Q: What surface does this 78-residue minibinder cover on its target, a surface antigen domain-containing protein from Devosia sp.?

The target sequence is: MATATPSATAAPLQAPVPGAATQAARQSTDASQFINPLAFAKLSENERSEAASAQFYALQFGRPGAPRRWSGDNGATGKITVGPFVRVNSRDCREFVHEVTVAEEELSQSGTSCREIDGTWVVVAS

The starting binder is: QKKKFDDEDLGIAIEEKDEKMFKAFVKWLEKQKKKLKGGPFKFHPYKEGDNYYVDIDKPLNPKMRKAIDDFLEAFMKQ

Co-folded model of the target and the binder:
């Protein structure tokens, strides 16, 4: 018997990642995984929040190569680019580069992030 | 110096499997251009490979940037 019982008996019309989970995943994306540690230490709480939000939107909806920028309340700015979606072991993954300018320094972090089943993006290689 | 949300190019990617979302987003963008007096913007929807793209040209004010993010997030919250 096929193990893939169609979810049609009780399933909603949408994929296993519901819309409410997207908002929770955005709020749970940990900016410290995506930002050079020296830069992250210098960011205000607002700037860390802006960076986290921008990183999530870049990963979730960003066109490859198109920058997503953020700026914070204490002078820091950031720029994020992502690569194409690549499927690895049933997860969607993307390369990213997150450049932060803070205290007149430009510091970057790059790596690979994959989307968990709950919609949260986590860094798997940096 | 005054901070800017001046993202010159806003690029959105929507996977092919989410075509319904893409069509809704394009339709919503057309309505925003007609309804809002918040300045001109142009957008270019197209398909390339396994993805739909919407490239949105400047000038795009911060309210419109937030509205786009909110739309995309809300559509996925169904």
């Amino acid at each position: 018997m096929a193990t893939a019982t169609p979810s049609a008996t009780a399933a909603p019309l949408q994929a296993p990642v519901p819309g409410a989970a997207t908002q929770a995943a955005r709020q749970s994306t940990d900016a410290s995984q995506f930002i050079n540690p020296l830069a992250f230490a210098k960011l205000s709480e607002n700037e860390r929040s802006e960076a986290a939000s921008a990183q999530f939107y870049a990963l979730q909806f960003g066109r490859p190569g198109a920058p997503r920028r953020w700026s914070g309340d204490n002078g820091a700015t950031g720029k994020i680019t992502v690569g194409p979606f690549v499927r690895v072991n049933s997860r969607d993954c993307r390369e990213f580069v997150h450049e932060v300018t803070v205290a007149e320094e430009e510091l970057s972090q790059s790596g690979t992030s994959c989307r968990e089943i709950d919609g949260t993006w986590v860094v798997v290689a940096s | 110096q005054k901070k800017k949300f001046d993202d010159e190019d806003l690029g959105i990617a929507i996977e092919e499997k989410d075509e319904k979302m893409f069509k809704a987003f394009v339709k919503w963008l057309e309505k925003q251009k007609k309804k809002l007096k918040g300045g001109p913007f142009k957008f270019h929807p197209y398909k390339e490979g396994d993805n739909y793209y919407v490239d949105i040209d400047k000038p795009l004010n911060p309210k419109m940037r937030k509205a786009i993010d909110d739309f995309l997030e809300a559509f996925m919250k169904q």

A: It covers a patch rich in aromatic residues and arginines. The binder's first strand pairs with the backbone of target F61 and R63, while its second helix lies against target T22, Y57 and F61. All structures and binding effects here are computed, and none is measured. Each variant is compared with the reference, the best design so far, and residues are the binder's unless called the target's.

Q: N51, on the third strand, grazes target F85, and K77, on the second helix, has no lasting contact. Hypothetically, would N51Y with K77A make binding worse or better?

A: Better, by prediction, so this becomes the reference. Y51 rests against target F85, while A77 brushes target P18 and T22. Pairing two aromatic rings plausibly buries more surface, though either replacement could contribute.

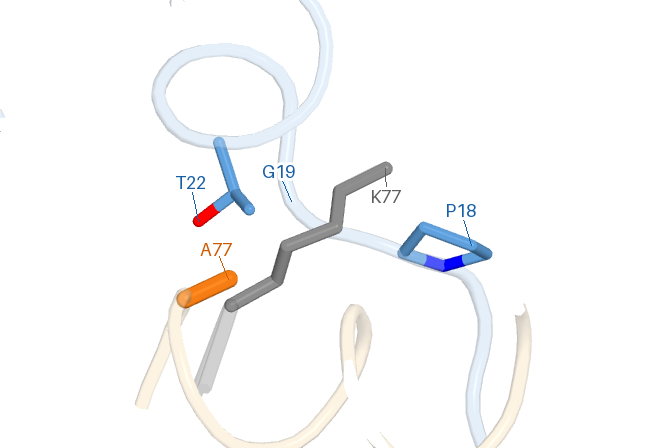
K77A near target P18, G19 and T22, with the old side chain gray, the new one orange and target residues blue. The close-ups each come from a single predicted structure, whose polar contacts are dashed; the text counts only contacts that most of the models share.

Q: Y53, on the third strand, lies against target R63. E73, on the second helix, touches target T22 and Q23, salt-bridges target R26 and hydrogen-bonds to target Y57. Which binds more strongly, Y53F with E73A or the reference?

A: The variant is predicted to, and is carried forward. F53 stays against target R63, A73 makes only light contacts, and Y51 gains a hydrogen bond to the backbone of target F85. The hydroxyl at 53 and the salt bridge at 73 both seem dispensable.

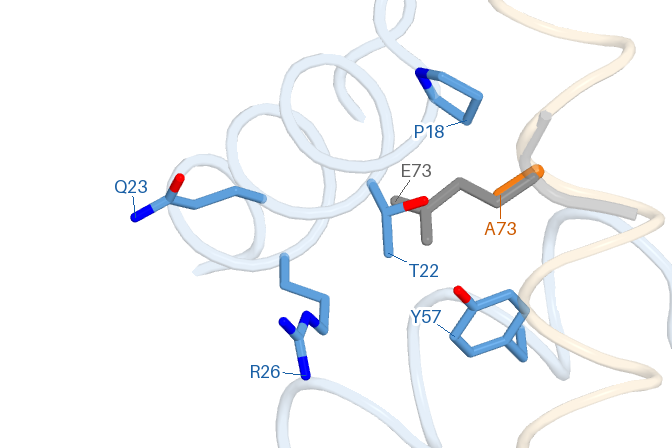
E73A beside target T22, Q23, R26 and Y57.

Q: E15, on the first strand, touches target F85 and salt-bridges target R115, near the like charge of target D92. M21, on the first helix, meets target F61. Will E15D with M21Q engage the target more strongly?

A: No, less strongly in the prediction, so the reference stands. Neither new residue keeps a stable contact. Aspartate may be too short to reach, and polar glutamine probably suits an aromatic ring less well than methionine.

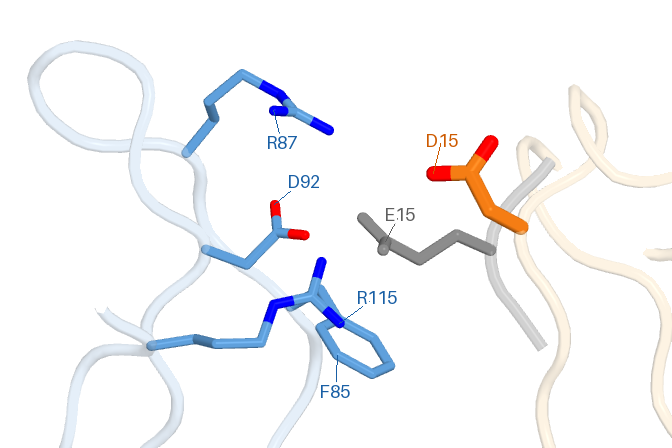
E15D near target F85, R87, D92 and R115.

Q: F5, in a loop, rests on target R63, A66 and P67, and M21 on target F61. True or false: F5Y with M21W would cost some binding.

A: True, and the predicted loss is large. The variant has no reliable placement on the target, so contacts cannot explain it. Tryptophan may be too bulky for the space that methionine fills.

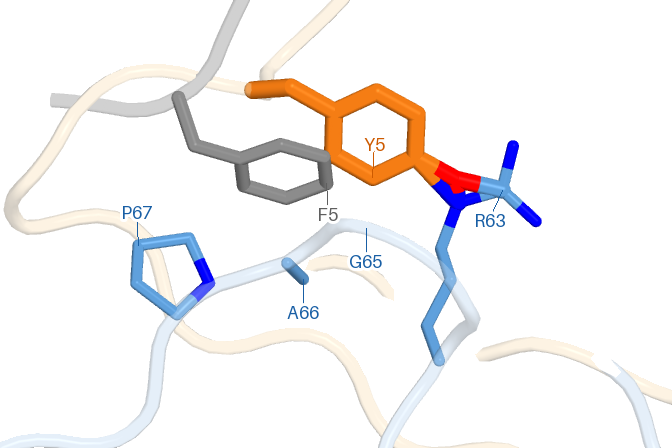
F5Y beside target R63, A66 and P67.

Q: R65, on the second helix, sits near the like charge of target R68. The helical residues F25, M64 and F75 have no regular target partners. Is F25L, M64L, R65Q and F75E together affinity-enhancing, affinity-reducing or neutral?

A: Affinity-enhancing, as computed, and all four are kept. Q65 hydrogen-bonds to the backbone of target R69, while the other three stay off the interface. D69 gains a backbone hydrogen bond with target Y57, and I12 loses its packing against target F61. Relief of charge repulsion is a likely reason, though it is not isolated.

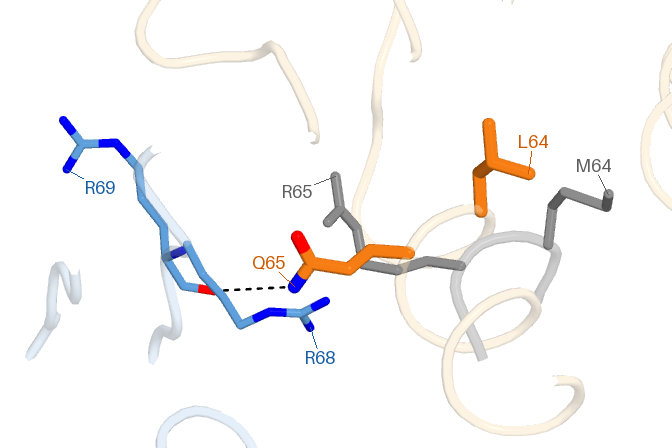
R65Q and M64L with target R68 and R69.

Q: Y46, on the second strand, hydrogen-bonds to target R63, which F53 also lies against. Should I expect Y46I with F53K to leave binding intact, or change it?

A: Expect a large change for the worse. I46 loses contact, and K53 puts a positive charge against target R63. D7 and Q65 also lose hydrogen bonds to target R69. The arginine probably prefers a flat ring to a repelling lysine.

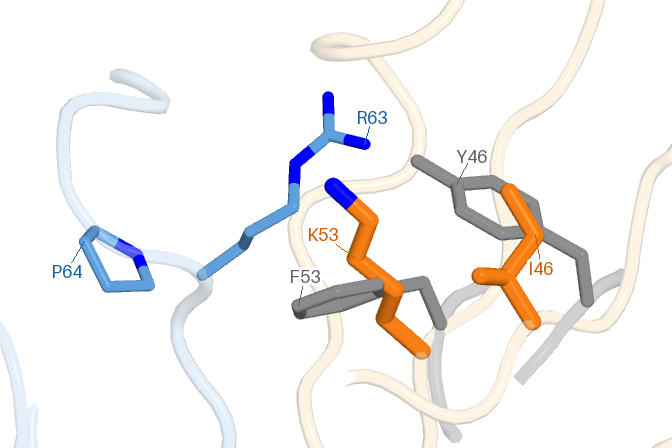
F53K and Y46I beside target R63 and P64.

Q: D55, on the third strand, salt-bridges target R63, and Q65 bonds to the backbone of target R69. Would D55A with Q65E make binding worse or better?

A: Far worse, by prediction. The binder shifts, A55 loses contact and E65 only skims target R68. The hydrogen bonds from D7 and Y46 go too. Removing the acidic partner of target R63 may unsettle the whole arrangement.

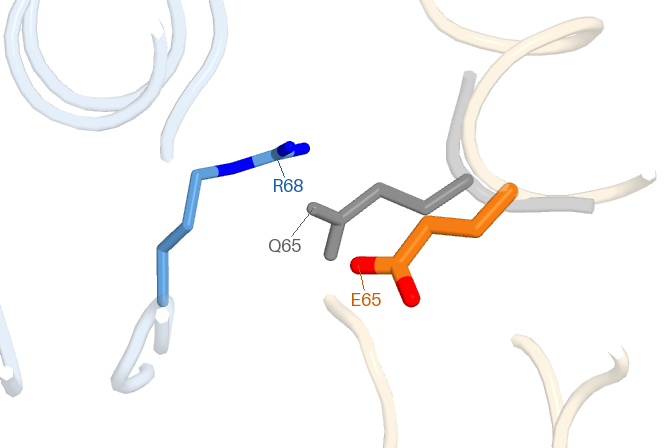
Q65E near target R68, with the old binder overlaid on the new pose.

Q: F5 touches target R63, A66 and P67, while A13 pairs with the backbone of target F61 and touches target R63. Y51 meets target F85, and Q65 target R69. How does F5M, A13G, Y51F and Q65F together rank against the reference?

A: The reference is predicted to bind far more strongly. No dependable complex emerges, leaving the cause open. Flexible glycine could loosen the strand that pairs with the target.

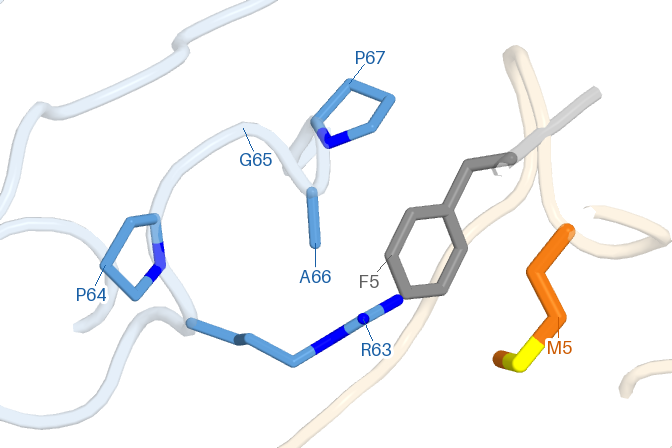
F5M beside target R63 through P67.

Q: L72, on the second helix, presses on target F61, and F5 on target R63, A66 and P67. Will F5Y with L72A engage the target more strongly?

A: No, much less strongly as modelled. Y5 keeps target R63 and A66 but loses target P67, and D7 and D69 lose backbone hydrogen bonds. A72 still reaches target F61, but a methyl group presumably covers less of the ring.

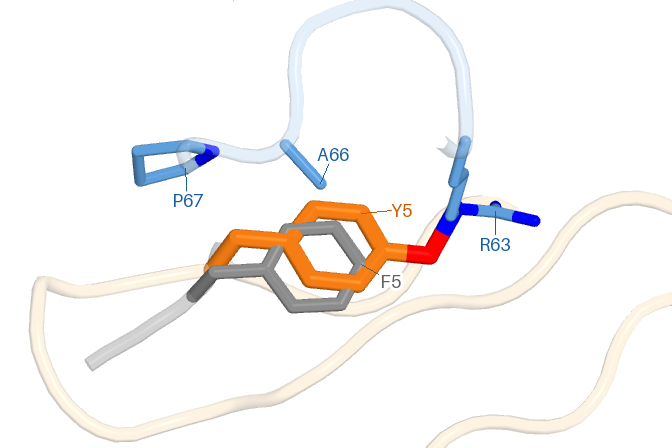
F5Y with target R63, A66 and P67, the old binder overlaid on the new pose.

Q: E48, on the second strand, grazes target R63, F53 lies against it, and A73 brushes target R26 and Y57. True or false: E48L, F53A and A73G would cost some binding.

A: True, much predicted binding is lost, and the binder's position becomes uncertain. Removing the ring at 53 and weakening a helix with glycine are both plausible causes.

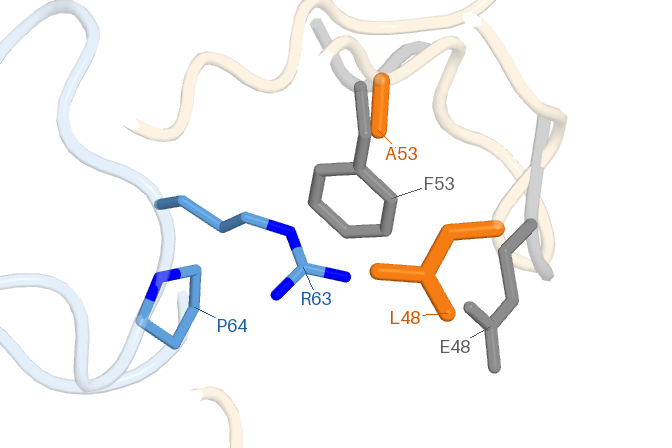
E48L and F53A, overlaid on the earlier pose near target R63 and P64.

Q: E15 salt-bridges target R115 near target D92, and A73 lightly meets target R26 and Y57. How would you classify E15D with A73W?

A: Affinity-reducing, in the prediction. D15 again loses contact. W73 spreads over target T22, Q23, R26 and F56, but the binder shifts. Accommodating that large ring may cost more than its contacts return, or the shortened acid may be responsible.

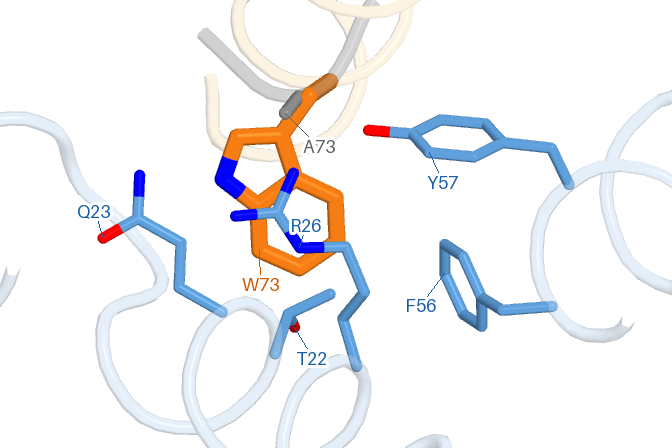
A73W among target T22, Q23, R26, F56 and Y57.

Q: D69, on the second helix, packs and hydrogen-bonds with target Y57 and salt-bridges target R68. F5 covers the target loop around P67, and Y51 target F85. Should I expect F5L, Y51D and D69Q to leave binding intact?

A: No, expect it to fall sharply. There is no trustworthy pose to inspect, but giving up two aromatic rings and a charge pair probably weakens several parts of the interface at once.

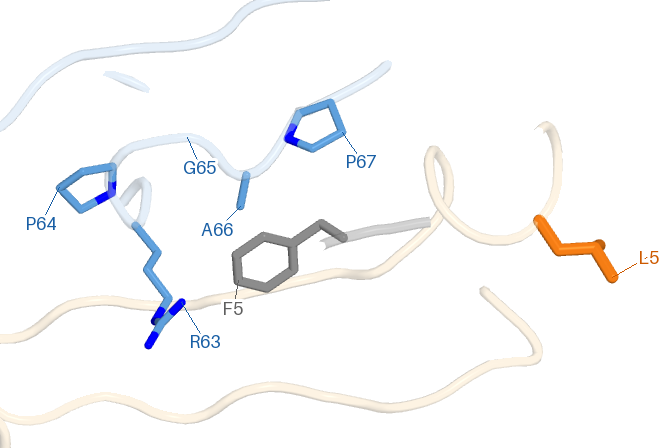
F5L, overlaid on the earlier pose beside target R63 through P67.

Q: D55 pairs with the charge of target R63, and Q65 with the backbone of target R69. Hypothetically, would D55L with Q65K bind worse or better?

A: Far worse, as computed, with no settled binding mode. Leucine cannot form the salt bridge, and lysine may bring back repulsion from target R68.

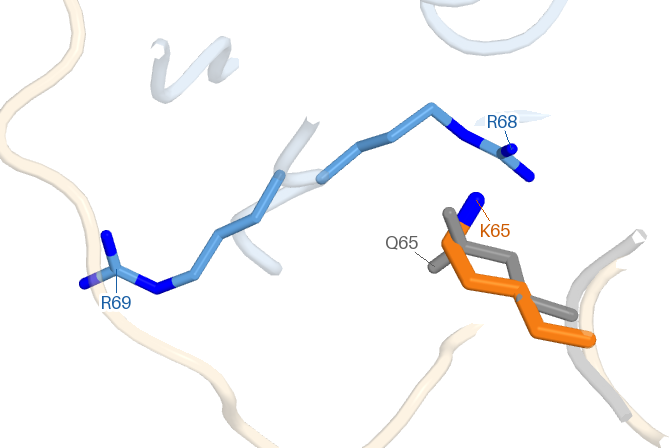
Q65K, overlaid on the earlier pose near target R68 and R69.

Q: M21 rests on target F61. Loop residue D9 grazes target P67, A73 target R26 and Y57, and A77 target V17 and G19. Which binds more strongly, the reference or D9L, M21W, A73W and A77F together?

A: The reference, by a wide predicted margin. The variant cannot be placed reliably. Three large rings may overcrowd the helices' contact with the target, though no contacts are available to confirm that.

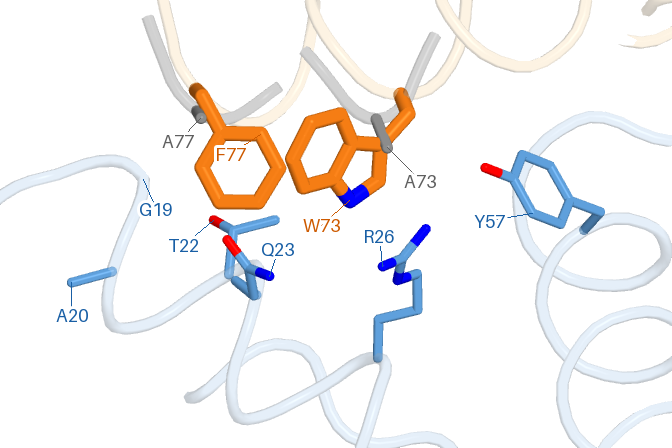
A73W and A77F near target G19, T22, R26 and Y57.

Q: Loop residue D7 holds target R69 through packing, a salt bridge and a backbone hydrogen bond. Y51 meets target F85, D55 salt-bridges target R63, and Q1 has no partner. Will Q1L, D7T, Y51F and D55Y strengthen binding?

A: No, predicted binding is much weaker. L1 and T7 make no lasting contact, while F51 keeps target F85. Y55 packs and hydrogen-bonds with target R63, but F5 and Y46 lose their hold on it. Neutral side chains seem poor substitutes for the two acids.

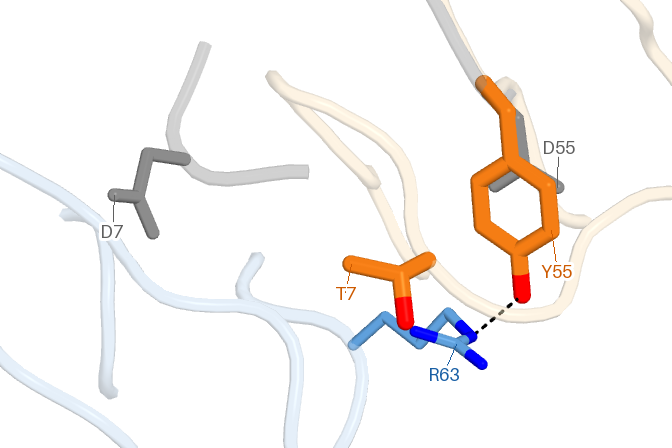
D7T and D55Y with target R63, the old binder overlaid on the new pose.

Q: E15 salt-bridges target R115 close to target D92, E48 skims target R63, and A73 skims target R26 and Y57. True or false: E15L, E48Y and A73S would cost some binding.

A: False; the variant gains predicted binding and becomes the reference. L15 lies against target F85, S73 hydrogen-bonds with target T22 and Y57, and Y48 has no stable contact. F53 adds target P64, although F5 loses some packing and Y46 its hydrogen bond. Leucine may help by trading repulsion from target D92 for hydrophobic contact, and serine by adding bonds with little bulk.

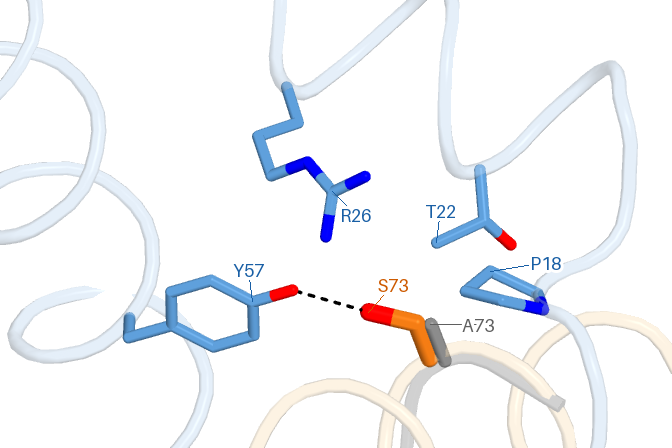
A73S near target P18, T22, R26 and Y57, the old binder overlaid on the new pose.

Q: Y46 now only brushes target R63, F53 covers target R63 and P64, and the binder's K63, on the second helix, has no partner. How would you classify Y46R, F53I and K63G?

A: Strongly affinity-reducing by prediction, with no convincing pose. Possible causes are a positive charge near target R63, the missing ring at 53 and glycine in a helix.

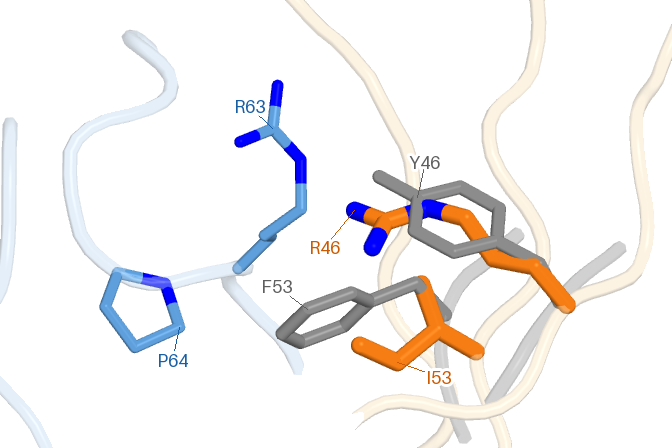
F53I and Y46R, overlaid on the earlier pose beside target R63 and P64.

Q: Loop residues K2 and D6 make no regular contact, while S73 bonds with target T22 and Y57. Should I expect K2R, D6T and S73A to leave binding intact, or change it?

A: Expect it to stay about the same, so the reference is retained. R2 and T6 remain off the interface, and A73 merely grazes target Y57. The serine's hydrogen bonds therefore seem to add little, hinting that the earlier gain owes more to E15L or E48Y.

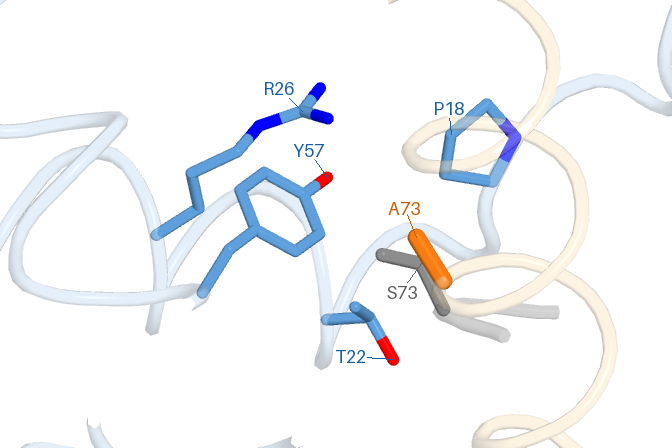
S73A beside target P18, T22, R26 and Y57.

Q: On the first strand, I12 lightly touches target F61 and R63, while A13 pairs with the backbone of the former and rests on the latter. Would I12Y with A13M bind worse or better?

A: Far worse, in the prediction, and the complex is too uncertain to read. Larger side chains may keep the two backbones too far apart to pair.

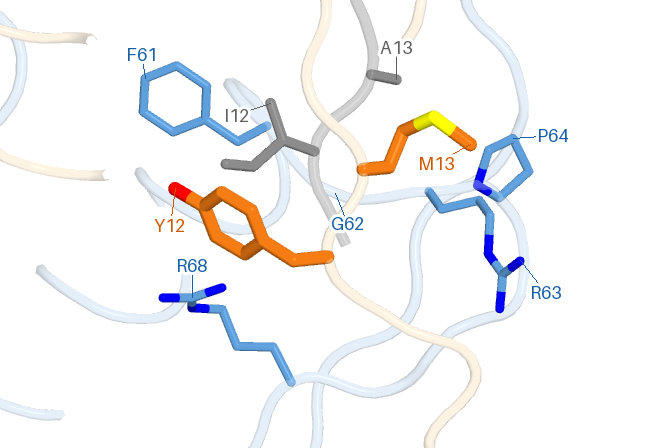
A13M and I12Y near target F61, G62, R63, P64 and R68.

Q: Which design comes out best overall?

A: The one carrying E15L, F25L, E48Y, N51Y, Y53F, M64L, R65Q, E73S, F75E and K77A, which is predicted to bind far better than the start and has a confidently modelled interface.

Its sequence is: QKKKFDDEDLGIAILEKDEKMFKALVKWLEKQKKKLKGGPFKFHPYKYGDYYFVDIDKPLNPKLQKAIDDFLSAEMAQ

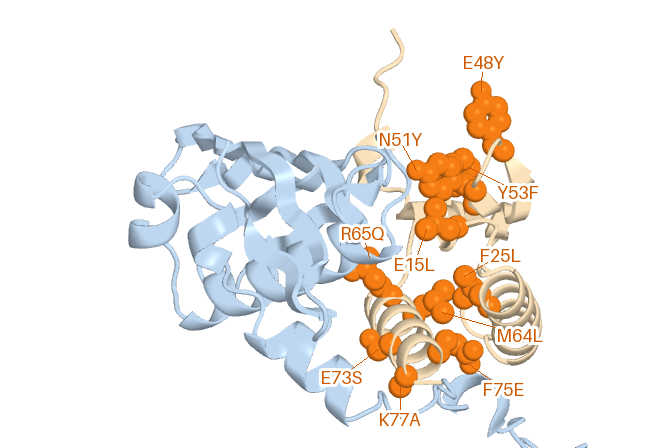
The final complex, with the target pale blue, the binder pale orange and side chains that differ from the start as orange spheres.

Q: What does this target want from a binder?

A: The predictions favor small residues, G11 and A13, on a strand that pairs with the backbone of target R63 and F61. They favor an acid for each of three arginines: D55 for target R63, D69 for target R68 and D7 for target R69. A ring at 53 adds cover over target R63 and P64, and neutral Q65 sits beside target R68.

The target's aromatic rings are best matched by nonpolar surface, with M21, L72 and M76 around target F61, and L15 and Y51 on target F85. Serine and alanine serve about equally at 73.

The predictions disfavor positive charges near the arginines, loss of the acid at 55 or the ring at 53, aspartate at 15, and added bulk at 12, 13, 21 or 73. Since every variant combines replacements, each single-position preference remains an inference.